Target, a DUF4843 domain-containing protein from Odoribacteraceae: MKKILYLVIVVILLVRCDKYEMVQYDQGARINFVGDMNWANPGTFKEPYWSDDVELKYSFNFGINKQGEYLRYDTVQVGVKIMGDIANVPRKVALTTKSSEENVVNVLFPDAYYVDADTTSAVFRIVIERPAVRGTECLVELTFDYENSDFEEGLEERQVIELVIQDVVSKESWGVDDRTWEMYKDYFGTYSEAKARYVITQYGEQYGGTSFSGWFRNGYMLAMYYNMLFTDLETYKQACEEDPSKPTFIDENTGEWIEFPSQAK

Starting binder, a nanobody: QVQLVESGGGLVQVGGSLRLSCVVSGSIPDLPVMGWYRQAPGKRREMVADIIDDIITVYAGSVKGRFTISRDNAKKTSYLQMNNVKPEDTGVYYCRLESSGVYWGQGTQVTVSS

Here is the predicted structure of the unmutated complex.
Amino acid sequence: MKKILYLVIVVILLVRCDKYEMVQYDQGARINFVGDMNWANPGTFKEPYWSDDVELKYSFNFGINKQGEYLRYDTVQVGVKIMGDIANVPRKVALTTKSSEENVVNVLFPDAYYVDADTTSAVFRIVIERPAVRGTECLVELTFDYENSDFEEGLEERQVIELVIQDVVSKESWGVDDRTWEMYKDYFGTYSEAKARYVITQYGEQYGGTSFSGWFRNGYMLAMYYNMLFTDLETYKQACEEDPSKPTFIDENTGEWIEFPSQAK
Amino acid sequence: QVQLVESGGGLVQVGGSLRLSCVVSGSIPDLPVMGWYRQAPGKRREMVADIIDDIITVYAGSVKGRFTISRDNAKKTSYLQMNNVKPEDTGVYYCRLESSGVYWGQGTQVTVSS
Repeated sequence: MKKILYLVIVVILLVRCDKYEMVQYDQGARINFVGDMNWANPGTFKEPYWSDDVELKYSFNFGINKQGEYLRYDTVQVGVKIMGDIANVPRKVALTTKSSEENVVNVLFPDAYYVDADTTSAVFRIVIERPAVRGTECLVELTFDYENSDFEEGLEERQVIELVIQDVVSKESWGVDDRTWEMYKDYFGTYSEAKARYVITQYGEQYGGTSFSGWFRNGYMLAMYYNMLFTDLETYKQACEEDPSKPTFIDENTGEWIEFPSQAK
Repeated sequence: QVQLVESGGGLVQVGGSLRLSCVVSGSIPDLPVMGWYRQAPGKRREMVADIIDDIITVYAGSVKGRFTISRDNAKKTSYLQMNNVKPEDTGVYYCRLESSGVYWGQGTQVTVSS
């Protein structure tokens, strides 16, 4: 009696385990974006640190980079982490984007990303192409393309990265208020975005992507730039006539080339 | 000091093929974006192709399907394979590098003859 009952119980448990194991083998792994400085430094960590307190958000302004008008791309590293079983084969991840019709930012992906065999995390590089229109501010949602991925949706709050992409050069972008600009008006004339872009393009590399506020704090450097600005601009305009590929700087206030005050008496 | 040197330009018949090369020399820690631009007589210099980290390529619509950009990171070299060339492909082709700065080569002439 007890031996027969014990055998029946063991057989039932084995059947349930087989049935349960088959259901597990049908389940896909789930994927999440991870954010914070851990995913920004993949080479220094064994795997990305998962933090619930970090916003899944990236911001970049093409307008205030030291390369000025010559910059075409920004590259971003995005981290992912897997929930579920580890696989002994590489698993595909596809990414996609959604943006408003008013803002056009082209985000570029390779044909495929992979989570390597025997791993639970990866870091992917995406490429953001500079918008064609200056003054652009754009919100792009970076998401998983589950149909073309070997993973299912993970945690609801970890499925979207917000990309805030700008190409803006304003007094606010430079950290300079209207009063500060008026103080230096005899050197730079009336503010225009085109003038700021010219200054960044011509001198940003030389002075380490110097903000306009950094320029104002150094009176010797400001006097040096004043003497250079007028002379260099005239030389640059001539160079643009000889090489149409050079960026041009049309003042939005006048519709003409930018101008700096001359030292003519 | 970073230098970019193009080679492989020359005369090519319509429908023919040509391969351009650009070698990057000098001290530079990273080569994220390499590209090819061209300038036809009387026109602006226009992007032809860019390659980012040897995994992402961007092409001008006028060359898509005919031209292929590639790179060899060990040699610090980018290549532009030009197939089925057309008269409108005539121009000076410039190598471009976007890294800690933006650098250009001297240009190489490509002339497509009928």

The site centres on the target's Arg72 and Tyr73. The binder's CDR3 meets the neighbouring loop at Gln67, Tyr70 and Leu71, while its CDR2 reaches Leu108, Phe109 and Pro110 in another loop, and Arg125 and Val127 on a strand. Residues are numbered sequentially along each chain, not by an antibody scheme. Every structure and binding outcome here is predicted from a model of the interface, not measured. Each mutant is built on the running best and compared with it.

The binder's Gly101, in CDR3, only grazes the target's Gln67 and Glu205. In the model, does G101R tighten or loosen the complex?

Prediction: Neither; the complex is about as tight as before. The arginine rests against Glu205 but forms no salt bridge, despite the opposite charges. The starting design remains the running best.

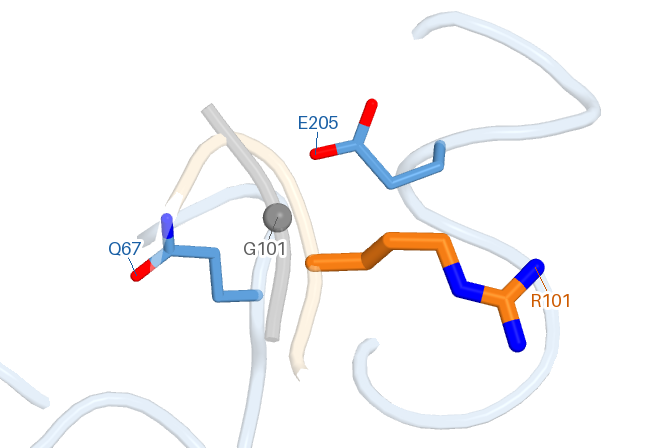
G101R beside the target's Gln67 and Glu205, with the old side chain in gray, the new one in orange and target residues in blue. In every panel, a dashed line is a polar contact in that particular model; the discussion ignores those that don't recur across predictions.

Does G101M, which gives that same lightly engaged glycine a flexible, uncharged side chain, cost us anything in binding?

Prediction: No cost; binding holds. Methionine also lies against the target's Glu205, so simply reaching this residue seems to be worth little. Gly101 stays.

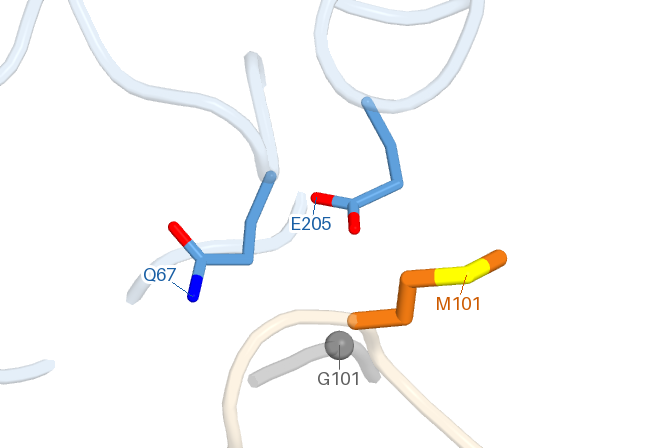
G101M with the target's Gln67 and Glu205.

Next door, the binder's Val102 sits against the target's Tyr70. Does V102I make this a better binder?

Prediction: Yes, it does. Isoleucine keeps Tyr70 and also reaches the target's Gln67, although the binder's Ile56 loses touch with Val127. The extra carbon probably fills space along the loop while preserving valine's branched, nonpolar character. V102I joins the running best.

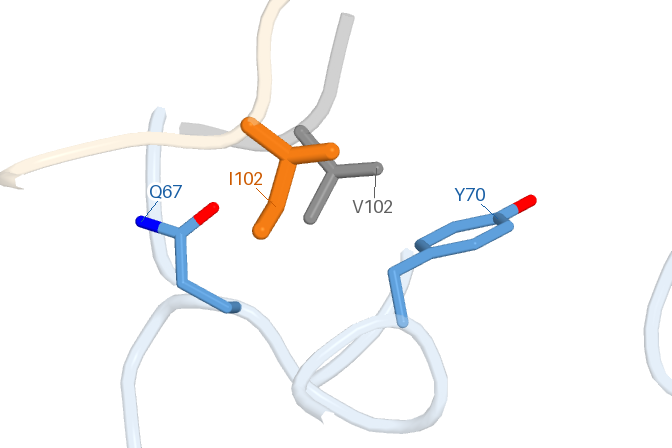
V102I with the target's Gln67 and Tyr70.

The binder's Asp50, in CDR2, forms a salt bridge with the target's Arg72 and both hydrogen-bonds to and leans on Tyr73. Does D50G tighten or loosen the modelled complex?

Prediction: It loosens the complex greatly, and the model no longer places the binder with confidence. Glycine has no side chain to supply those interactions, which suggests that Asp50 anchors the interface. The edit is dropped.

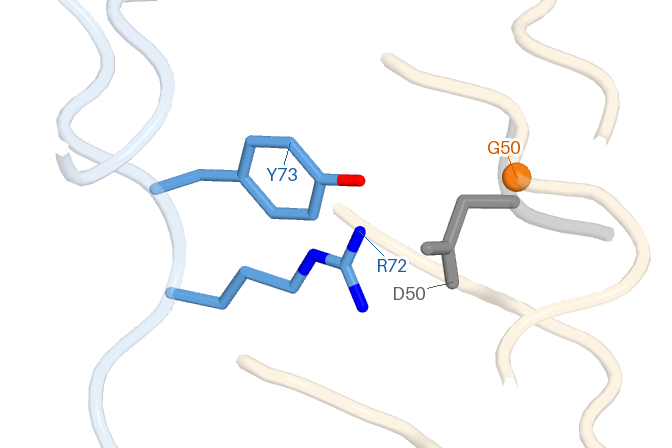
D50G with the target's Arg72 and Tyr73.

Leucine is roughly the shape of aspartate, but nonpolar. Does D50L, replacing the same partner of Arg72 and Tyr73, cost us any binding?

Prediction: Yes, binding is lost. Leucine only brushes Tyr73, the binder shifts, and hydrogen bonds disappear from its Tyr37 to Arg72 and from its Ser100 backbone to Gln67. Bulk apparently cannot stand in for the carboxylate's charge and hydrogen bonding. Asp50 stays.

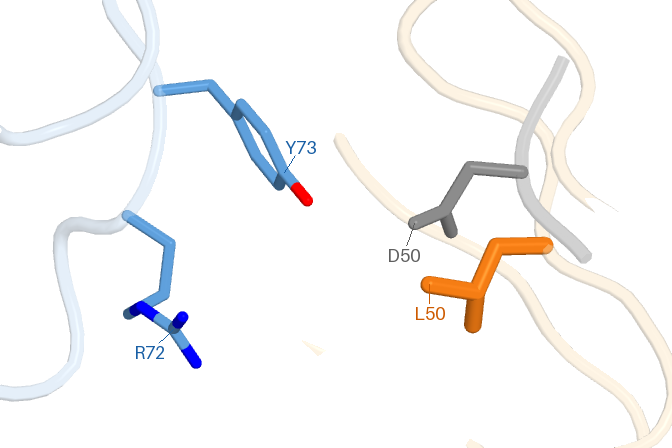
D50L with the target's Arg72 and Tyr73.

The binder's Ile102 lies against the target's Gln67 and Tyr70. Does I102Y improve the binder?

Prediction: No, it makes a worse one. Tyrosine keeps Tyr70 and hydrogen-bonds to its backbone, but gives up Gln67. The binder's Ile56 regains Val127, while its Glu98 loses a hydrogen bond to the Tyr73 backbone and Ser100 loses its bond to Gln67. The large ring may unsettle the rest of CDR3, so Ile102 is kept.

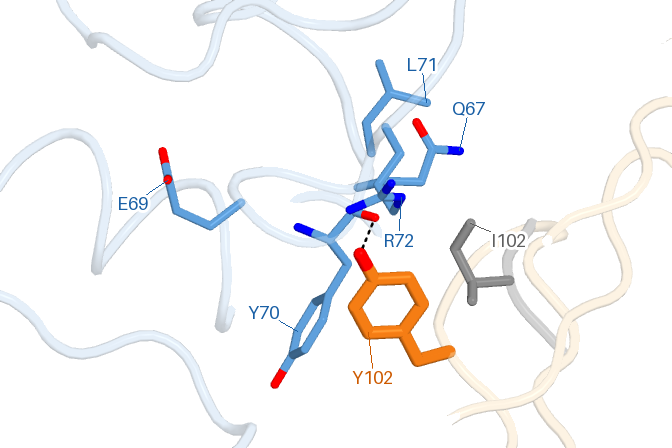
I102Y with the target's Gln67, Glu69, Tyr70, Leu71 and Arg72.

In the running best, the binder's Asp30, in CDR1, makes a salt bridge with the target's Arg125. Does D30N strengthen or weaken the computed complex?

Prediction: Neither; it is essentially unchanged. The neutral asparagine finds no lasting partner. Elsewhere the binder's Ile56 picks up Val127 and its Arg96 slips off Arg72. Unlike the Asp50 bridge, this one seems dispensable, perhaps because a charge pair near solvent gains little over being hydrated. The edit is not carried forward.

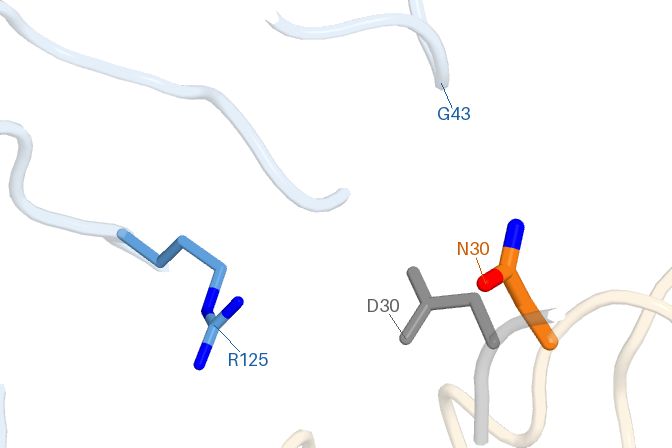
D30N with the target's Gly43 and Arg125.

The binder's Ile56, in CDR2, covers the target's Leu108, Phe109 and Pro110. Does I56A cost us anything in binding?

Prediction: No, it gains binding. Alanine touches only Leu108, but its neighbours rearrange: the binder's Ile55 trades Pro110 for Arg125 and Val127, and its Asp54 forms a salt bridge with Arg125. A smaller residue likely lets CDR2 settle against the target's strand. The running best now carries I56A/V102I.

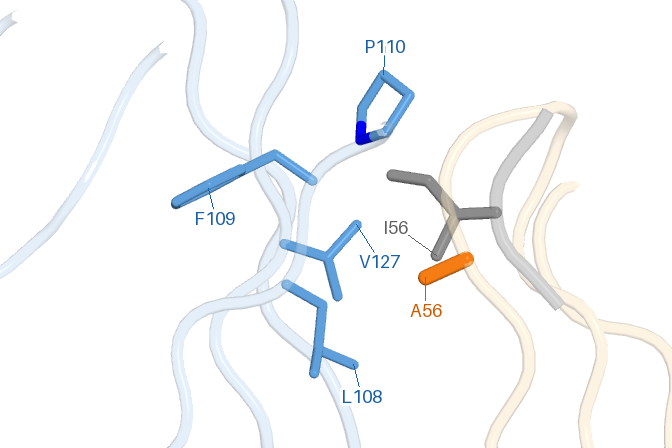
I56A with the target's Leu108, Phe109, Pro110 and Val127.

The binder's Pro32, in CDR1, has no consistent contact with the target. Does P32F make for a better binder?

Prediction: Yes, it does. Phenylalanine lies across the target's Tyr73 and Thr75. The binder's Asp54 loses its bridge to Arg125 and its Glu98 sits less snugly against Arg72, but covering more of the strand with an aromatic ring probably outweighs this. The running best becomes P32F/I56A/V102I.

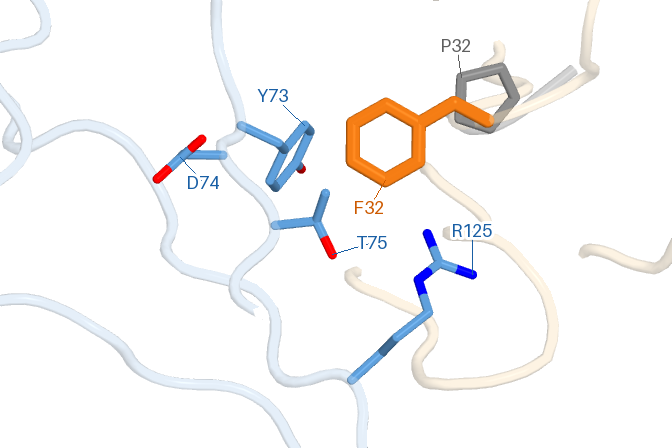
P32F with the target's Tyr73, Asp74, Thr75 and Arg125.

With Phe32 and Ala56 in place, the binder's Ile102 still meets the target's Gln67 and Tyr70. On this background, does I102Y tighten or loosen the modelled complex?

Prediction: It loosens the complex. This time tyrosine keeps both partners and hydrogen-bonds to the backbone of Tyr70 and Leu71. Yet the binder's Ser100 again loses Gln67, and its Glu98 loses a backbone partner, now Arg72. On both backgrounds, the ring seems to make its bonds at its neighbours' expense. Ile102 stays.

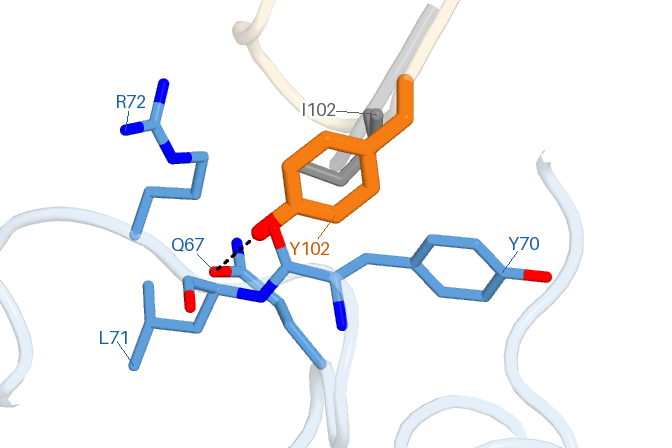
I102Y with the target's Gln67, Tyr70, Leu71 and Arg72.

The binder's Ile55 now nestles among the target's Phe109, Pro110, Arg125 and Val127. Does I55H cost us any binding?

Prediction: Yes, a great deal. Histidine keeps Phe109, Pro110 and Val127, and swaps close packing with Arg125 for a hydrogen bond to its backbone. The binder's Ala56 loses Leu108, while its Phe32 gains Arg125 and Val127. A flat, polar ring probably suits this largely nonpolar patch poorly. The edit is dropped.

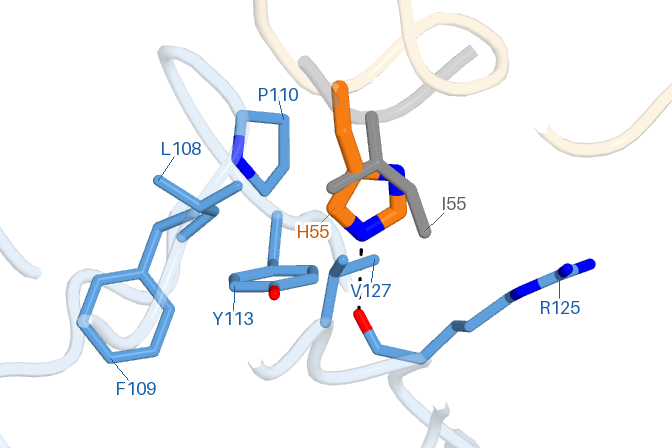
I55H with the target's Leu108, Phe109, Pro110, Tyr113, Arg125 and Val127.

Back in CDR3, the binder's Gly101 just skims the target's Gln67. Does G101W improve the binder?

Prediction: No, it makes a worse one. Tryptophan reaches the target's Glu205, as arginine and methionine did, but the binder's Glu98 loses its hydrogen bond to the Arg72 backbone. A rigid, bulky ring may strain the loop where flexible chains do not, though those were tried on an earlier background. Gly101 stays.

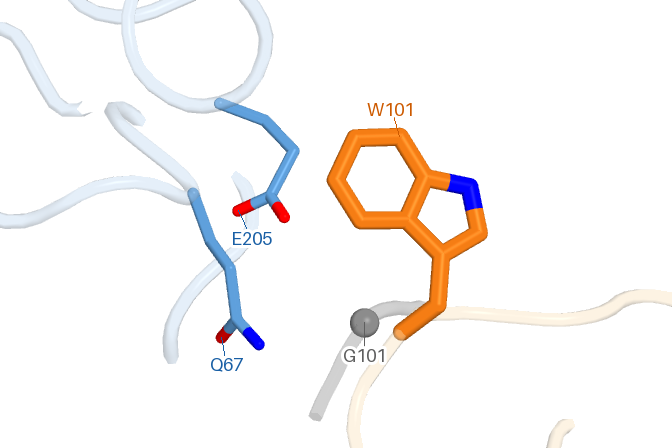
G101W with the target's Gln67 and Glu205.

The binder's Arg96, in CDR3, hydrogen-bonds to the backbone of the target's Tyr70 and lies alongside Arg72, a like charge. Does R96S tighten or loosen the computed complex?

Prediction: It loosens the complex. Serine loses the hydrogen bond and hardly reaches Arg72. The binder's Ser100 and Ile102 let go of Gln67 and its Ile55 leaves Phe109, although its Val58 gains Tyr73. Arginine's reach seems to hold CDR3 in place, outweighing any repulsion. Arg96 is kept.

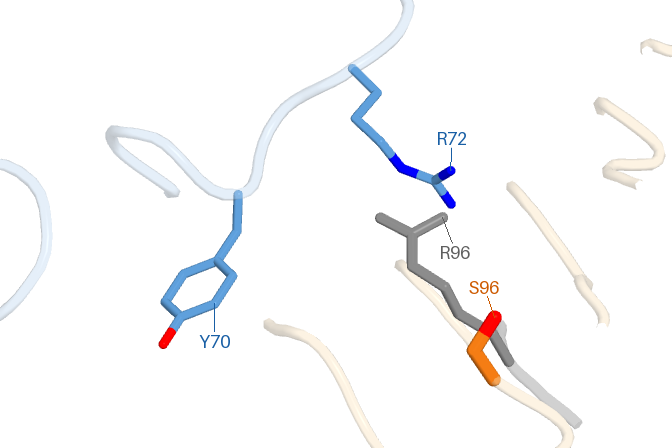
R96S with the target's Tyr70 and Arg72.

Does I55Y, which puts a larger side chain into the binder's spot among the target's Phe109, Pro110, Arg125 and Val127, cost us anything in binding?

Prediction: Yes, binding is lost. Tyrosine keeps Phe109 and Pro110 and bonds to the Arg125 backbone, but no longer fits against Arg125 or Val127. The binder's Asp30 and Phe32 engage Arg125 without making up the difference. Both rings appear to fit less well than isoleucine, though the contacts do not clearly explain why histidine suffers more. Ile55 stays.

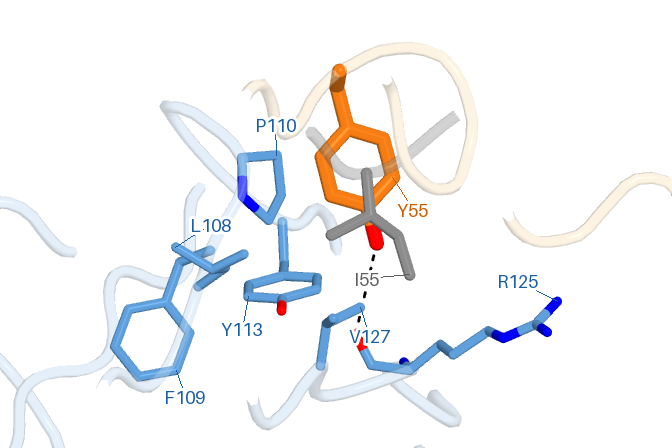
I55Y with the target's Leu108, Phe109, Pro110, Tyr113, Arg125 and Val127.

The binder's Ala56 touches only the target's Leu108. Does A56Q make this a better binder?

Prediction: No, a far worse one. Glutamine extends to Phe109 and Pro110, as isoleucine did, and the binder's Asp30 bridges to Arg125, but its Ile55 comes away from Arg125 and Val127. Either larger residue at 56 seems to keep Ile55 off the strand, and glutamine may pay further for putting a polar amide on a nonpolar surface. Ala56 stays.

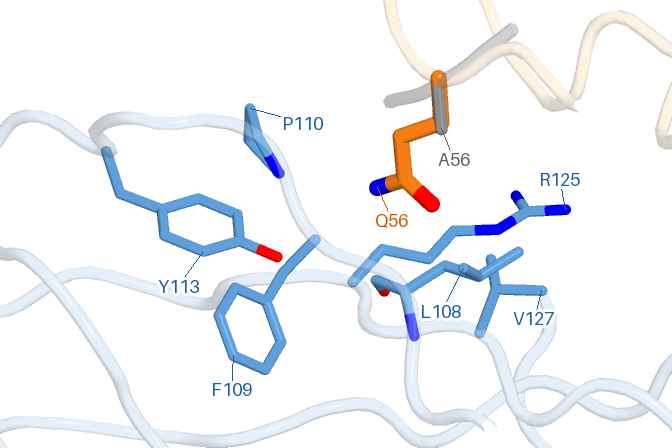
A56Q with the target's Leu108, Phe109, Pro110, Tyr113, Arg125 and Val127.

The best design overall is P32F/I56A/V102I, which has a confidently modelled interface and is predicted to bind far better than the start.

Its sequence: QVQLVESGGGLVQVGGSLRLSCVVSGSIPDLFVMGWYRQAPGKRREMVADIIDDIATVYAGSVKGRFTISRDNAKKTSYLQMNNVKPEDTGVYYCRLESSGIYWGQGTQVTVSS

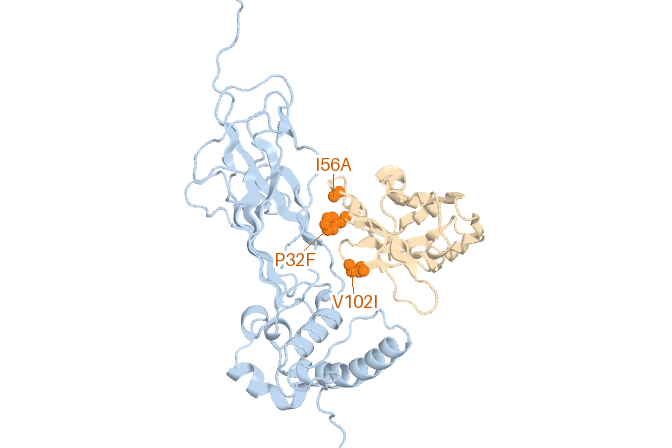
The whole final complex, with the target in pale blue, the binder in pale orange and side chains that differ from the start as orange spheres.

What does this target want from a binder? At the centre, the predictions favor the carboxylate of Asp50 against the target's Arg72 and Tyr73, and an aromatic Phe32 over Tyr73 and Thr75. The binder's Val33, Tyr37 and Ile52 surround this core, and its Asp53 pairs with Arg125, though none of these is varied here. In CDR3, the predictions favor the long hydrogen-bond donor Arg96 and a branched, nonpolar Ile102 against the target's Gln67 and Tyr70, with the hydrogen bonds of Glu98 and Ser100 left intact. In CDR2, they favor an aliphatic Ile55 spanning the target's Phe109, Pro110, Arg125 and Val127, beside a small Ala56 that leaves it room.

The binder's charge at position 30 and flexible side chains at 101 make little predicted difference. The predictions argue against removing the acid at 50, shortening Arg96, enlarging Ala56, or placing bulky rings at 55, 101 or 102. In these models, a new contact is worth judging by what it does to its neighbours.